The target is histamine N-methyltransferase from Holothuria leucospilota.

Target sequence: MPIKYLEDSPSHYWKSHRAYRNNFYQCSHLCDIGQENFQRKVVEVLQKMDSLKILGIGSGKGELDCVNIRRMLTHFSHIDNTVVEPSIEAIQAYKSLISQRSPEHVTSLWHKETFQQYWRRRQSIGATNKFHFISAVHSLYYADKDGKSLGYLIDLLEKDGVMFIVIQNENSGLINLFSEFAEYFRHHPNNPSKLHTTSKVLKYLNEDGRVAHEVIRGRHQIDITSCFESESSEGSLTLDFLTNVIDFKSTVSSDILQLFLNYMKTPNCSEILSDGRIIFQEKWDAVIVRRK

Starting minibinder sequence: SRYQYQLEWLESLRPKVKGKSPELEARHENRINALRVAVALTGGEQEKAGKEAYKKFNEFMAIAIQLLEEGKISNELVFQLNFAEDL

Here is the predicted structure of the unmutated complex.
Amino acid sequence: MPIKYLEDSPSHYWKSHRAYRNNFYQCSHLCDIGQENFQRKVVEVLQKMDSLKILGIGSGKGELDCVNIRRMLTHFSHIDNTVVEPSIEAIQAYKSLISQRSPEHVTSLWHKETFQQYWRRRQSIGATNKFHFISAVHSLYYADKDGKSLGYLIDLLEKDGVMFIVIQNENSGLINLFSEFAEYFRHHPNNPSKLHTTSKVLKYLNEDGRVAHEVIRGRHQIDITSCFESESSEGSLTLDFLTNVIDFKSTVSSDILQLFLNYMKTPNCSEILSDGRIIFQEKWDAVIVRRK
Amino acid sequence: SRYQYQLEWLESLRPKVKGKSPELEARHENRINALRVAVALTGGEQEKAGKEAYKKFNEFMAIAIQLLEEGKISNELVFQLNFAEDL
């Protein structure tokens, strides 16, 4: 029986997403550094101007981008928002979200393409415009397949501009889980074990030399105790969301499921509280890059 | 509440939006609907705790997801409803 992924069923996606969000433990639902950090480390560093030019790379549905745009609108009168995103479904969702939150102060330009296609098209037409702010939220593994995209992004950044990168830390529970079971996930769309992590990005930035950077550590803590209960629909849906697999518990063999569940309880993935709750540790970093 | 005040203000603007274009009317109605959900979730007239409001939101989302599964509403609408919580 072929493996079915959440992208194959919007209704199952939302059921799994809601279950995952219902199990949040002392965390926000976005990989968000918060208003104070964003204002101090991004907005206050940027040159004051009436209209800020921003670029979003692989922005998906735009959830975090829209939060950041709203924060920038407290200091800038207008945002010229360029989005490079290959998924038409994601673009449609992002358009809907931004029209809901900030319709009059944001002008958006939509490019349904990969970053590499966008870069090549810029070269073919001699484009020379740059951006004051560049956002890459969970998108570098798509945008950096050839190891050159970080350099191109720095080229697109204005002097004194800021690039905002959100990625998984190499010690995140999800990264550890997918690395341990890589054989089962080698064909997974968006294989998490192949993601760029913080350490790879920092190595490149240090070698490049045109930028300074700062790292802000974030995490999502998720109560996964119900994942270990045989009759819990909430636990089963939470597992589906974490693995991106529809009906994960019935898709893998019982032996493999047991190995998977046992590994999820280890310190590589979780913290076990004194009351017995199992708290899964997703770790992410915001890497804030300044063009010198 | 701040959401209730904003909702009443947007309702008062309906005559100025009516007849301008279908797109403008739909956008205005979407903003009103998002604020109605935000008022309900924050307990405008309710004395219930925040956990009670969140439980009601989950029940509402379960209905929306069922309607999506039945093909009666779009995935885009479910996305908008899900993120009304963040307002």
């Amino acid at each position: 029986m072929p493996i079915k992924y959440l992208e194959d069923s919007p209704s199952h996606y939302w059921k799994s997403h809601r279950a995952y969000r219902n199990n949040f433990y002392q965390c926000s639902h976005l990989c968000d550094i918060g208003q104070e950090n964003f204002q101090r480390k991004v907005v206050e560093v940027l040159q004051k101007m009436d209209s800020l030019k921003i670029l979003g790379i692989g922005s998906g549905k735009g959830e975090l981008d829209c939060v950041n745009i709203r924060r920038m609108l407290t200091h800038f009168s207008h945002i010229d928002n360029t989005v490079v995103e290959p998924s038409i479904e994601a673009i449609q969702a992002y358009k809907s979200l931004i029209s809901q939150r900030s319709p009059e102060h944001v002008t958006s330009l939509w490019h349904k393409e990969t970053f590499q296609q966008y870069w090549r098209r810029r070269q073919s037409i001699g484009a020379t415009n740059k951006f004051h702010f560049i956002s890459a939220v969970h998108s570098l593994y798509y945008a950096d397949k050839d190891g050159k995209s970080l350099g191109y992004l720095i080229d697109l950044l204005e002097k004194d501009g800021v690039m905002f990168i959100v990625i998984q830390n190499e010690n995140s529970g999800l990264i550890n889980l997918f690395s341990e079971f890589a054989e089962y996930f080698r064909h997974h769309p968006n294989n998490p074990s192949k993601l760029h992590t913080t350490s790879k990005v920092l190595k490149y930035l240090n070698e490049d030399g045109r930028v300074a950077h700062e790292v802000i550590r974030g995490r999502h803590q998720i109560d996964i105790t119900s994942c270990f209960e045989s009759e819990s629909s909430e636990g089963s849906l939470t597992l589906d969301f974490l693995t991106n697999v529809i009906d994960f518990k019935s898709t893998v063999s019982s032996d493999i499921l047991q190995l998977f569940l046992n590994y999820m309880k280890t310190p590589n993935c979780s913290e076990i509280l004194s009351d017995g709750r199992i708290i899964f540790q997703e770790k992410w970093d915001a890497v804030i890059v300044r063009r010198k | 509440s701040r959401y209730q005040y904003q909702l009443e203000w947007l309702e008062s603007l309906r005559p100025k939006v009516k007849g301008k274009s279908p797109e403008l009317e739909a956008r205005h109605e979407n903003r009103i609907n998002a604020l109605r959900v935000a008022v309900a979730l924050t307990g405008g007239e309710q004395e219930k705790a925040g956990k009670e409001a969140y439980k009601k939101f989950n029940e509402f989302m379960a209905i929306a997801i069922q309607l999506l599964e039945e093909g009666k509403i779009s995935n885009e609408l479910v996305f908008q409803l899900n993120f009304a919580e963040d307002l």

All structures and binding outcomes here are computed predictions, not measurements.

## L68H+E85A+D86F

The binder's Leu68 rests on target Pro10 and Ser11, Glu85 grazes target Arg21, and Asp86 hydrogen-bonds to target His29 and pairs with Arg101. What does L68H+E85A+D86F do?

Predicted affinity falls, and the starting design stays. No reliable pose emerges. Losing Asp86's salt bridge may contribute, but the mutations cannot be separated.

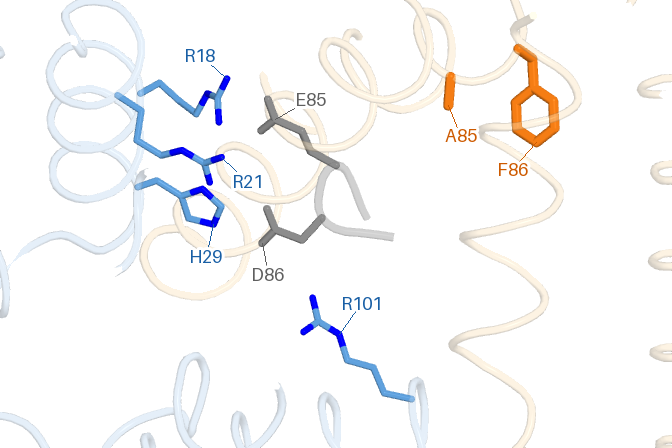
D86F and E85A on the earlier pose, near target Arg18, Arg21, His29 and Arg101, with old side chains gray, new ones orange and target residues blue. In every panel, a dashed line is a polar contact in that particular model; only those that persist from model to model count as bonds in the text.

## F79Q

On binder helix 4, Phe79 lies against target Trp14, Lys61, Glu63, Ala93 and Leu97. How does F79Q fare?

It ranks far higher and becomes the best design so far. Gln79 still touches Trp14 and hydrogen-bonds to Lys61 and Glu63, charged partners that suit an amide. The binder also shifts, bringing its Arg2 against target His29 and Cys31, so the gain may partly reflect the new pose.

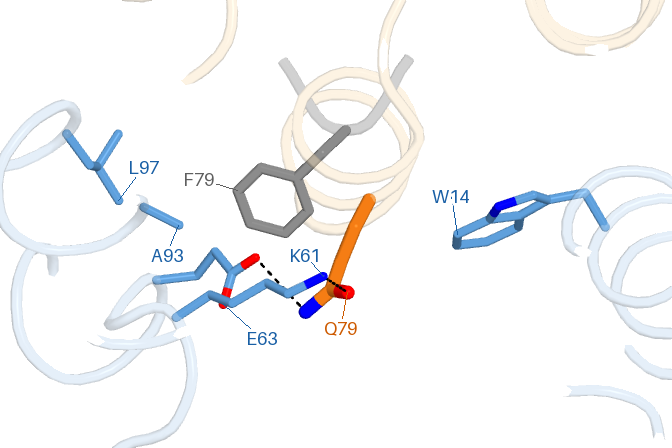
F79Q beside target Trp14, Lys61, Glu63, Ala93 and Leu97.

## R2Y+L68Q+Q79S

Binder Arg2 and Gln79 now make those contacts, while Leu68 touches target Pro10. What follows from R2Y+L68Q+Q79S?

The variant scores far below the F79Q design and cannot be placed confidently. Serine is probably too short for Gln79's hydrogen bonds, though either other mutation could matter.

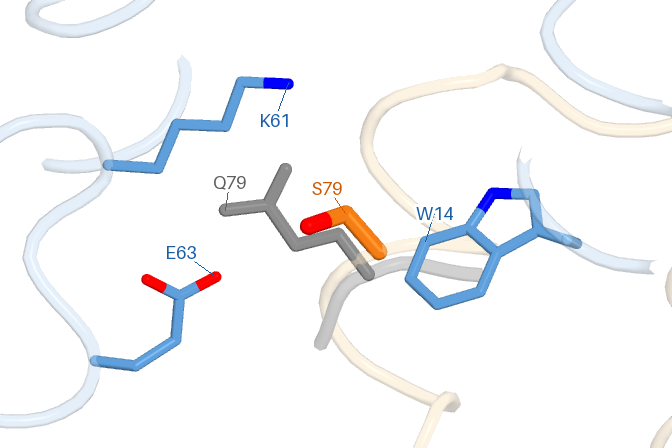
Q79S on the earlier pose, with target Trp14, Lys61 and Glu63.

## R2K+Y5F+L13R

Along binder helix 1, Arg2 hydrogen-bonds to target His29, Tyr5 to target Arg71, and Leu13 brushes target Leu97 and Gln100. What about R2K+Y5F+L13R?

Predicted affinity falls sharply. In a shifted pose, Lys2 and Phe5 only skim target Arg101 and Arg70 respectively, and Arg13 finds no lasting partner. Binder Trp9 loses contacts too, suggesting that the mutations together unseat this helix.

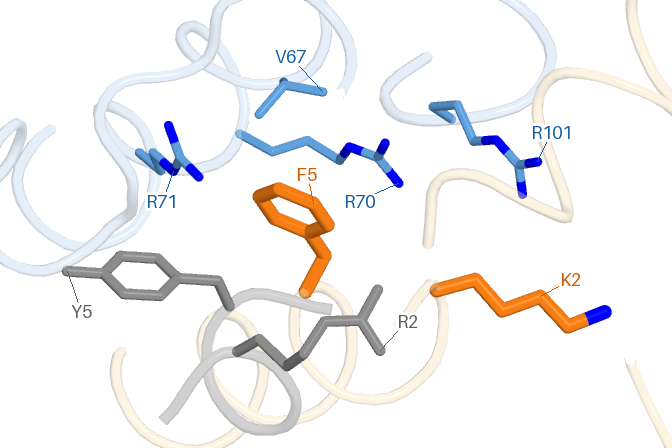
Y5F and R2K near target Val67, Arg70, Arg71 and Arg101, with the old binder overlaid on the new pose.

## M61F

Met61, on binder helix 3, sits against target Trp14 and Arg18. What is the effect of M61F?

Predicted affinity is essentially unchanged, and methionine stays. Phe61 touches Arg18 but not Trp14. Elsewhere, salt bridges appear and backbone hydrogen bonds disappear, perhaps cancelling out.

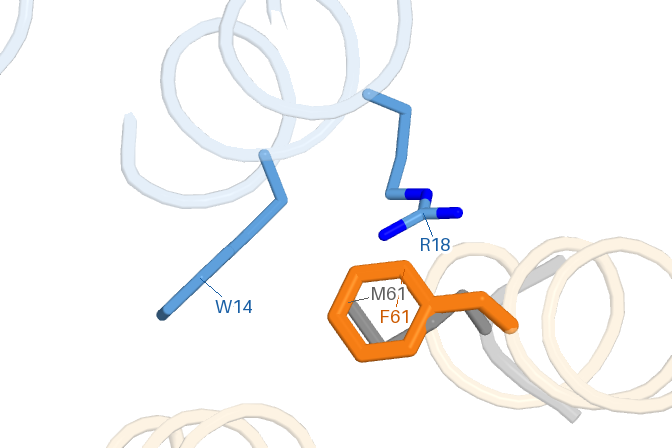
M61F beside target Trp14 and Arg18.

## L87Q

The binder's terminal Leu87 touches target Val67 and shares a backbone hydrogen bond with target Cys31. How does L87Q compare?

It is predicted to bind much more weakly. The pose moves, Gln87 merely grazes target Glu63, and binder Arg2 and Tyr5 lose their packing against Cys31. Leucine seems to anchor this particular pose.

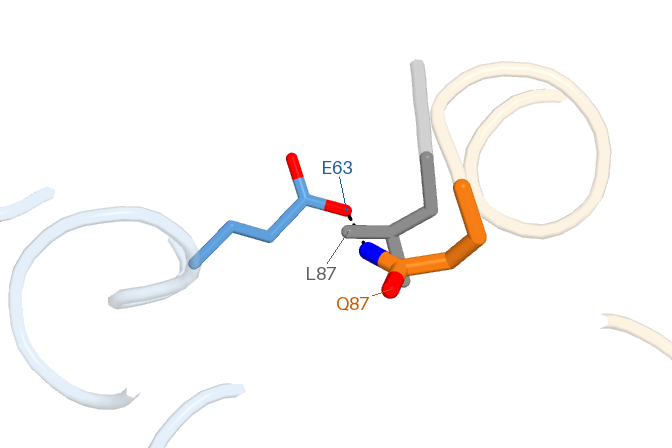
L87Q near target Glu63, with the old binder overlaid on the new pose.

## F60L

Phe60, on binder helix 3, has no consistent contact with the target. What happens with F60L?

The variant ranks far lower. Leu60 makes no steady contact either, yet the binder moves and its Arg2 leaves target His29 and Cys31. Direct contacts do not explain this; the ring may support the binder's own fold.

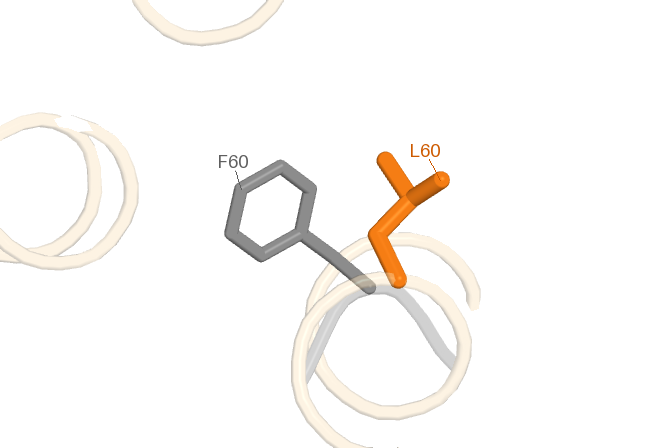
F60L, with no target residue close enough to draw.

## E69S

Glu69, on binder helix 3, touches target Ser11 and forms a salt bridge with target Lys15. Where does E69S rank?

It ranks far lower than the best design so far, with no dependable pose. Short, neutral serine cannot replace the charge pair, which likely explains the loss.

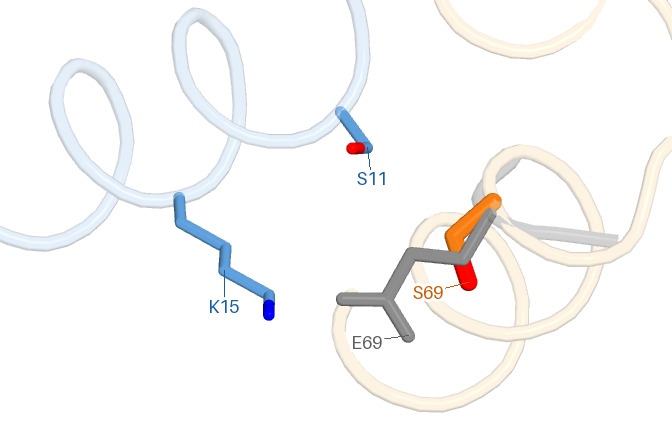
E69S beside target Ser11 and Lys15.

## N75F

Asn75, on binder helix 4, meets target Pro10 and hydrogen-bonds to target Trp14. What does N75F bring?

Predicted affinity falls steeply, and the binder's placement becomes uncertain. Phenylalanine cannot make that hydrogen bond and may be too bulky here.

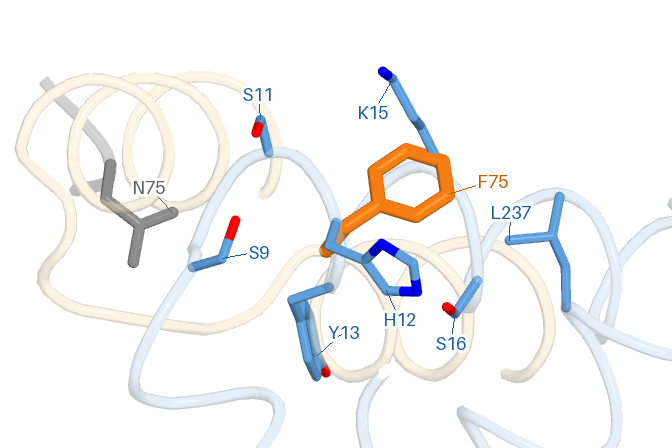
N75F on the earlier pose, near target residues including Ser11, His12, Tyr13 and Lys15.

## R2E+L68S+N75V

Binder Arg2 contacts target His29 and Cys31, Leu68 meets target Pro10, and Asn75 bonds to target Trp14. How does R2E+L68S+N75V do?

It scores far below the F79Q design and yields no trustworthy pose. Valine also lacks Asn75's amide, but the charge reversal at position 2 or the smaller side chain at 68 could share the blame.

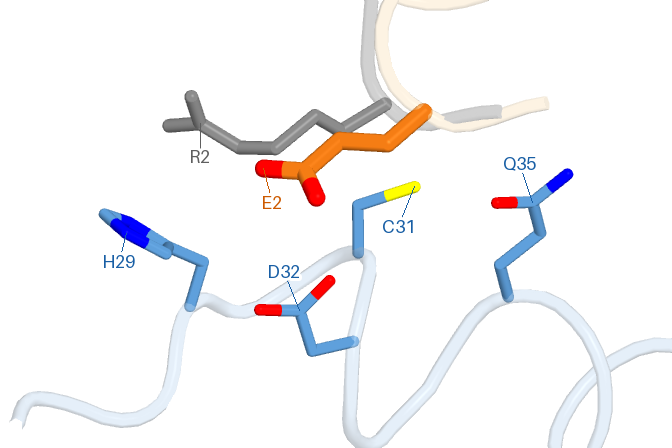
R2E on the earlier pose, with target His29, Cys31, Asp32 and Gln35.

## I65Y+N75F+Q79V

Binder Ile65, Asn75 and Gln79 all contact target Trp14, and Ile65 also meets target Lys15. What comes of I65Y+N75F+Q79V?

This variant is predicted to bind far more weakly, and its pose is unresolved. N75F is damaging alone and may suffice, so little can be said about the other mutations.

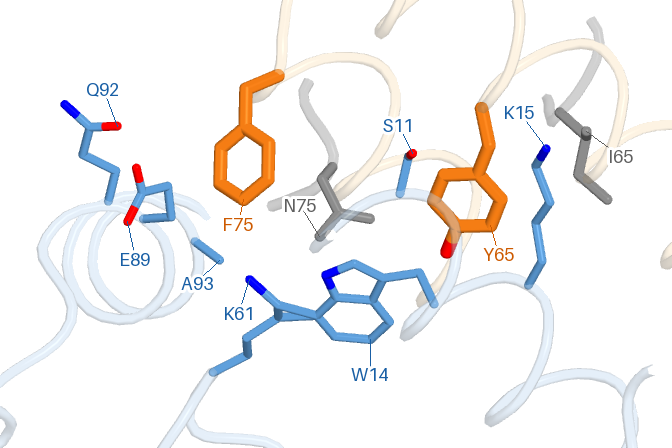
I65Y and N75F near target residues including Ser11, Trp14, Lys15 and Lys61.

## L41S+Q79F+L87Q

Leu41, in a binder loop, has no regular target partner; Gln79 bonds to target Lys61 and Glu63, and Leu87 holds target Cys31 and Val67. What does L41S+Q79F+L87Q do?

Predicted affinity rises, making this the best design so far. Phe79 regains its original contacts, Gln87 hydrogen-bonds to target Arg70 and Arg101, and Ser41 stays unengaged. The pose shifts: binder Arg2 leaves target His29, while binder Trp9 and Ser12 reach target Gln100.

Since L87Q alone scores far lower alongside Gln79, positions 79 and 87 probably depend on each other through the pose. A role for L41S cannot be excluded.

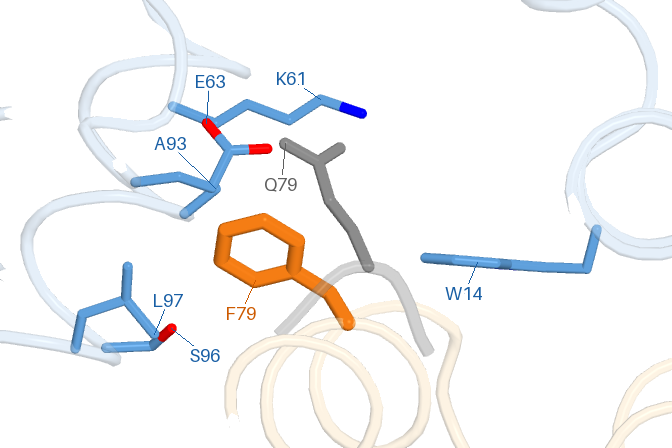
Q79F among target Trp14, Lys61, Glu63, Ala93, Ser96 and Leu97.

## E69M

In this pose, binder Glu69 still touches target Ser11 and pairs with Lys15. How does E69M fare?

It ranks far lower, without a convincing pose. Methionine offers length but no charge, which, together with E69S, suggests that the salt bridge is what matters.

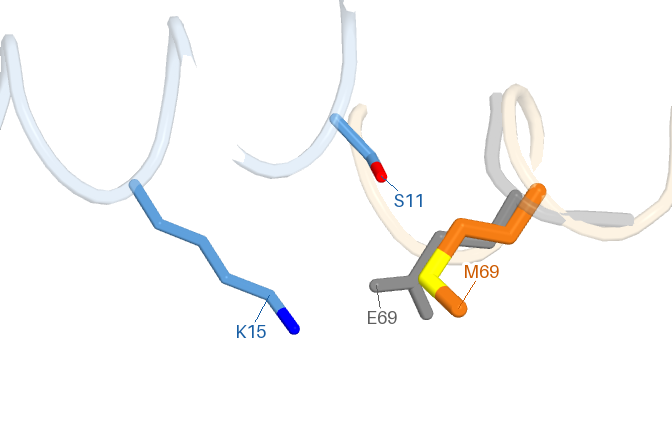
E69M on the earlier pose, with target Ser11 and Lys15.

## Y5F+L13Y+E69K

Binder Tyr5 now leans on target Arg70, Leu13 on target Gln100, and Glu69 pairs with target Lys15. What results from Y5F+L13Y+E69K?

Predicted affinity falls heavily, and no pose is reliable. Lys69 would plausibly repel Lys15, although the helix 1 mutations may also contribute.

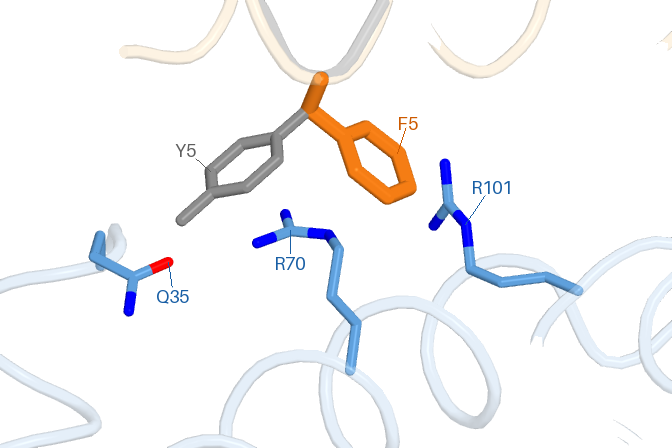
Y5F on the earlier pose, with target Gln35, Arg70 and Arg101.

## What the target wants

Which design ranks highest overall?

It is the one produced by L41S+Q79F+L87Q: SRYQYQLEWLESLRPKVKGKSPELEARHENRINALRVAVASTGGEQEKAGKEAYKKFNEFMAIAIQLLEEGKISNELVFQLNFAEDQ

With Phe79 restored, it differs from the start only by L41S+L87Q, yet it scores far above it and has a confidently modelled interface.

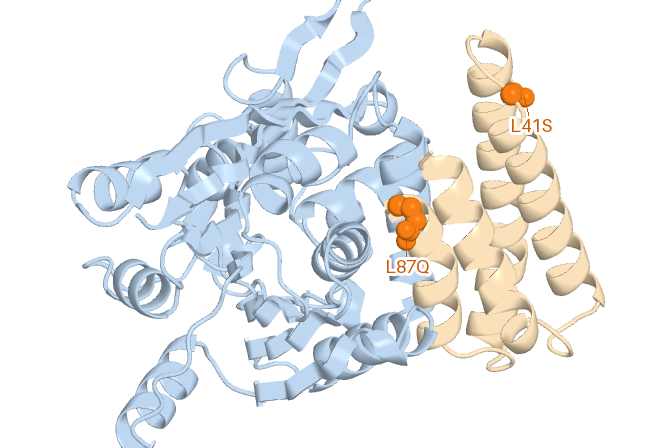
The final complex, with the target pale blue, the binder pale orange and side chains that differ from the start as orange spheres.

What do the predictions favor?

The clearest preferences are for an acidic side chain at binder position 69, facing target Lys15, and a small hydrogen-bonding one at 75, facing target Trp14. In the best model, the binder's hydrophobic Met61, Ile65, Val78 and Phe79 surround that tryptophan, while its Tyr54 and Asn58, never varied, hydrogen-bond to target Arg18 and Asn22.

Binder positions 79 and 87 appear best chosen together. Gln79 suits Leu87, but the top design, which also carries Ser41, combines aromatic Phe79 with a polar Gln87 that reaches target Arg70 and Arg101.

The predictions disfavor removing the binder's negative charge at 69, placing a bulky ring at 75, or trimming Phe60 to leucine, even though that residue makes no steady target contact.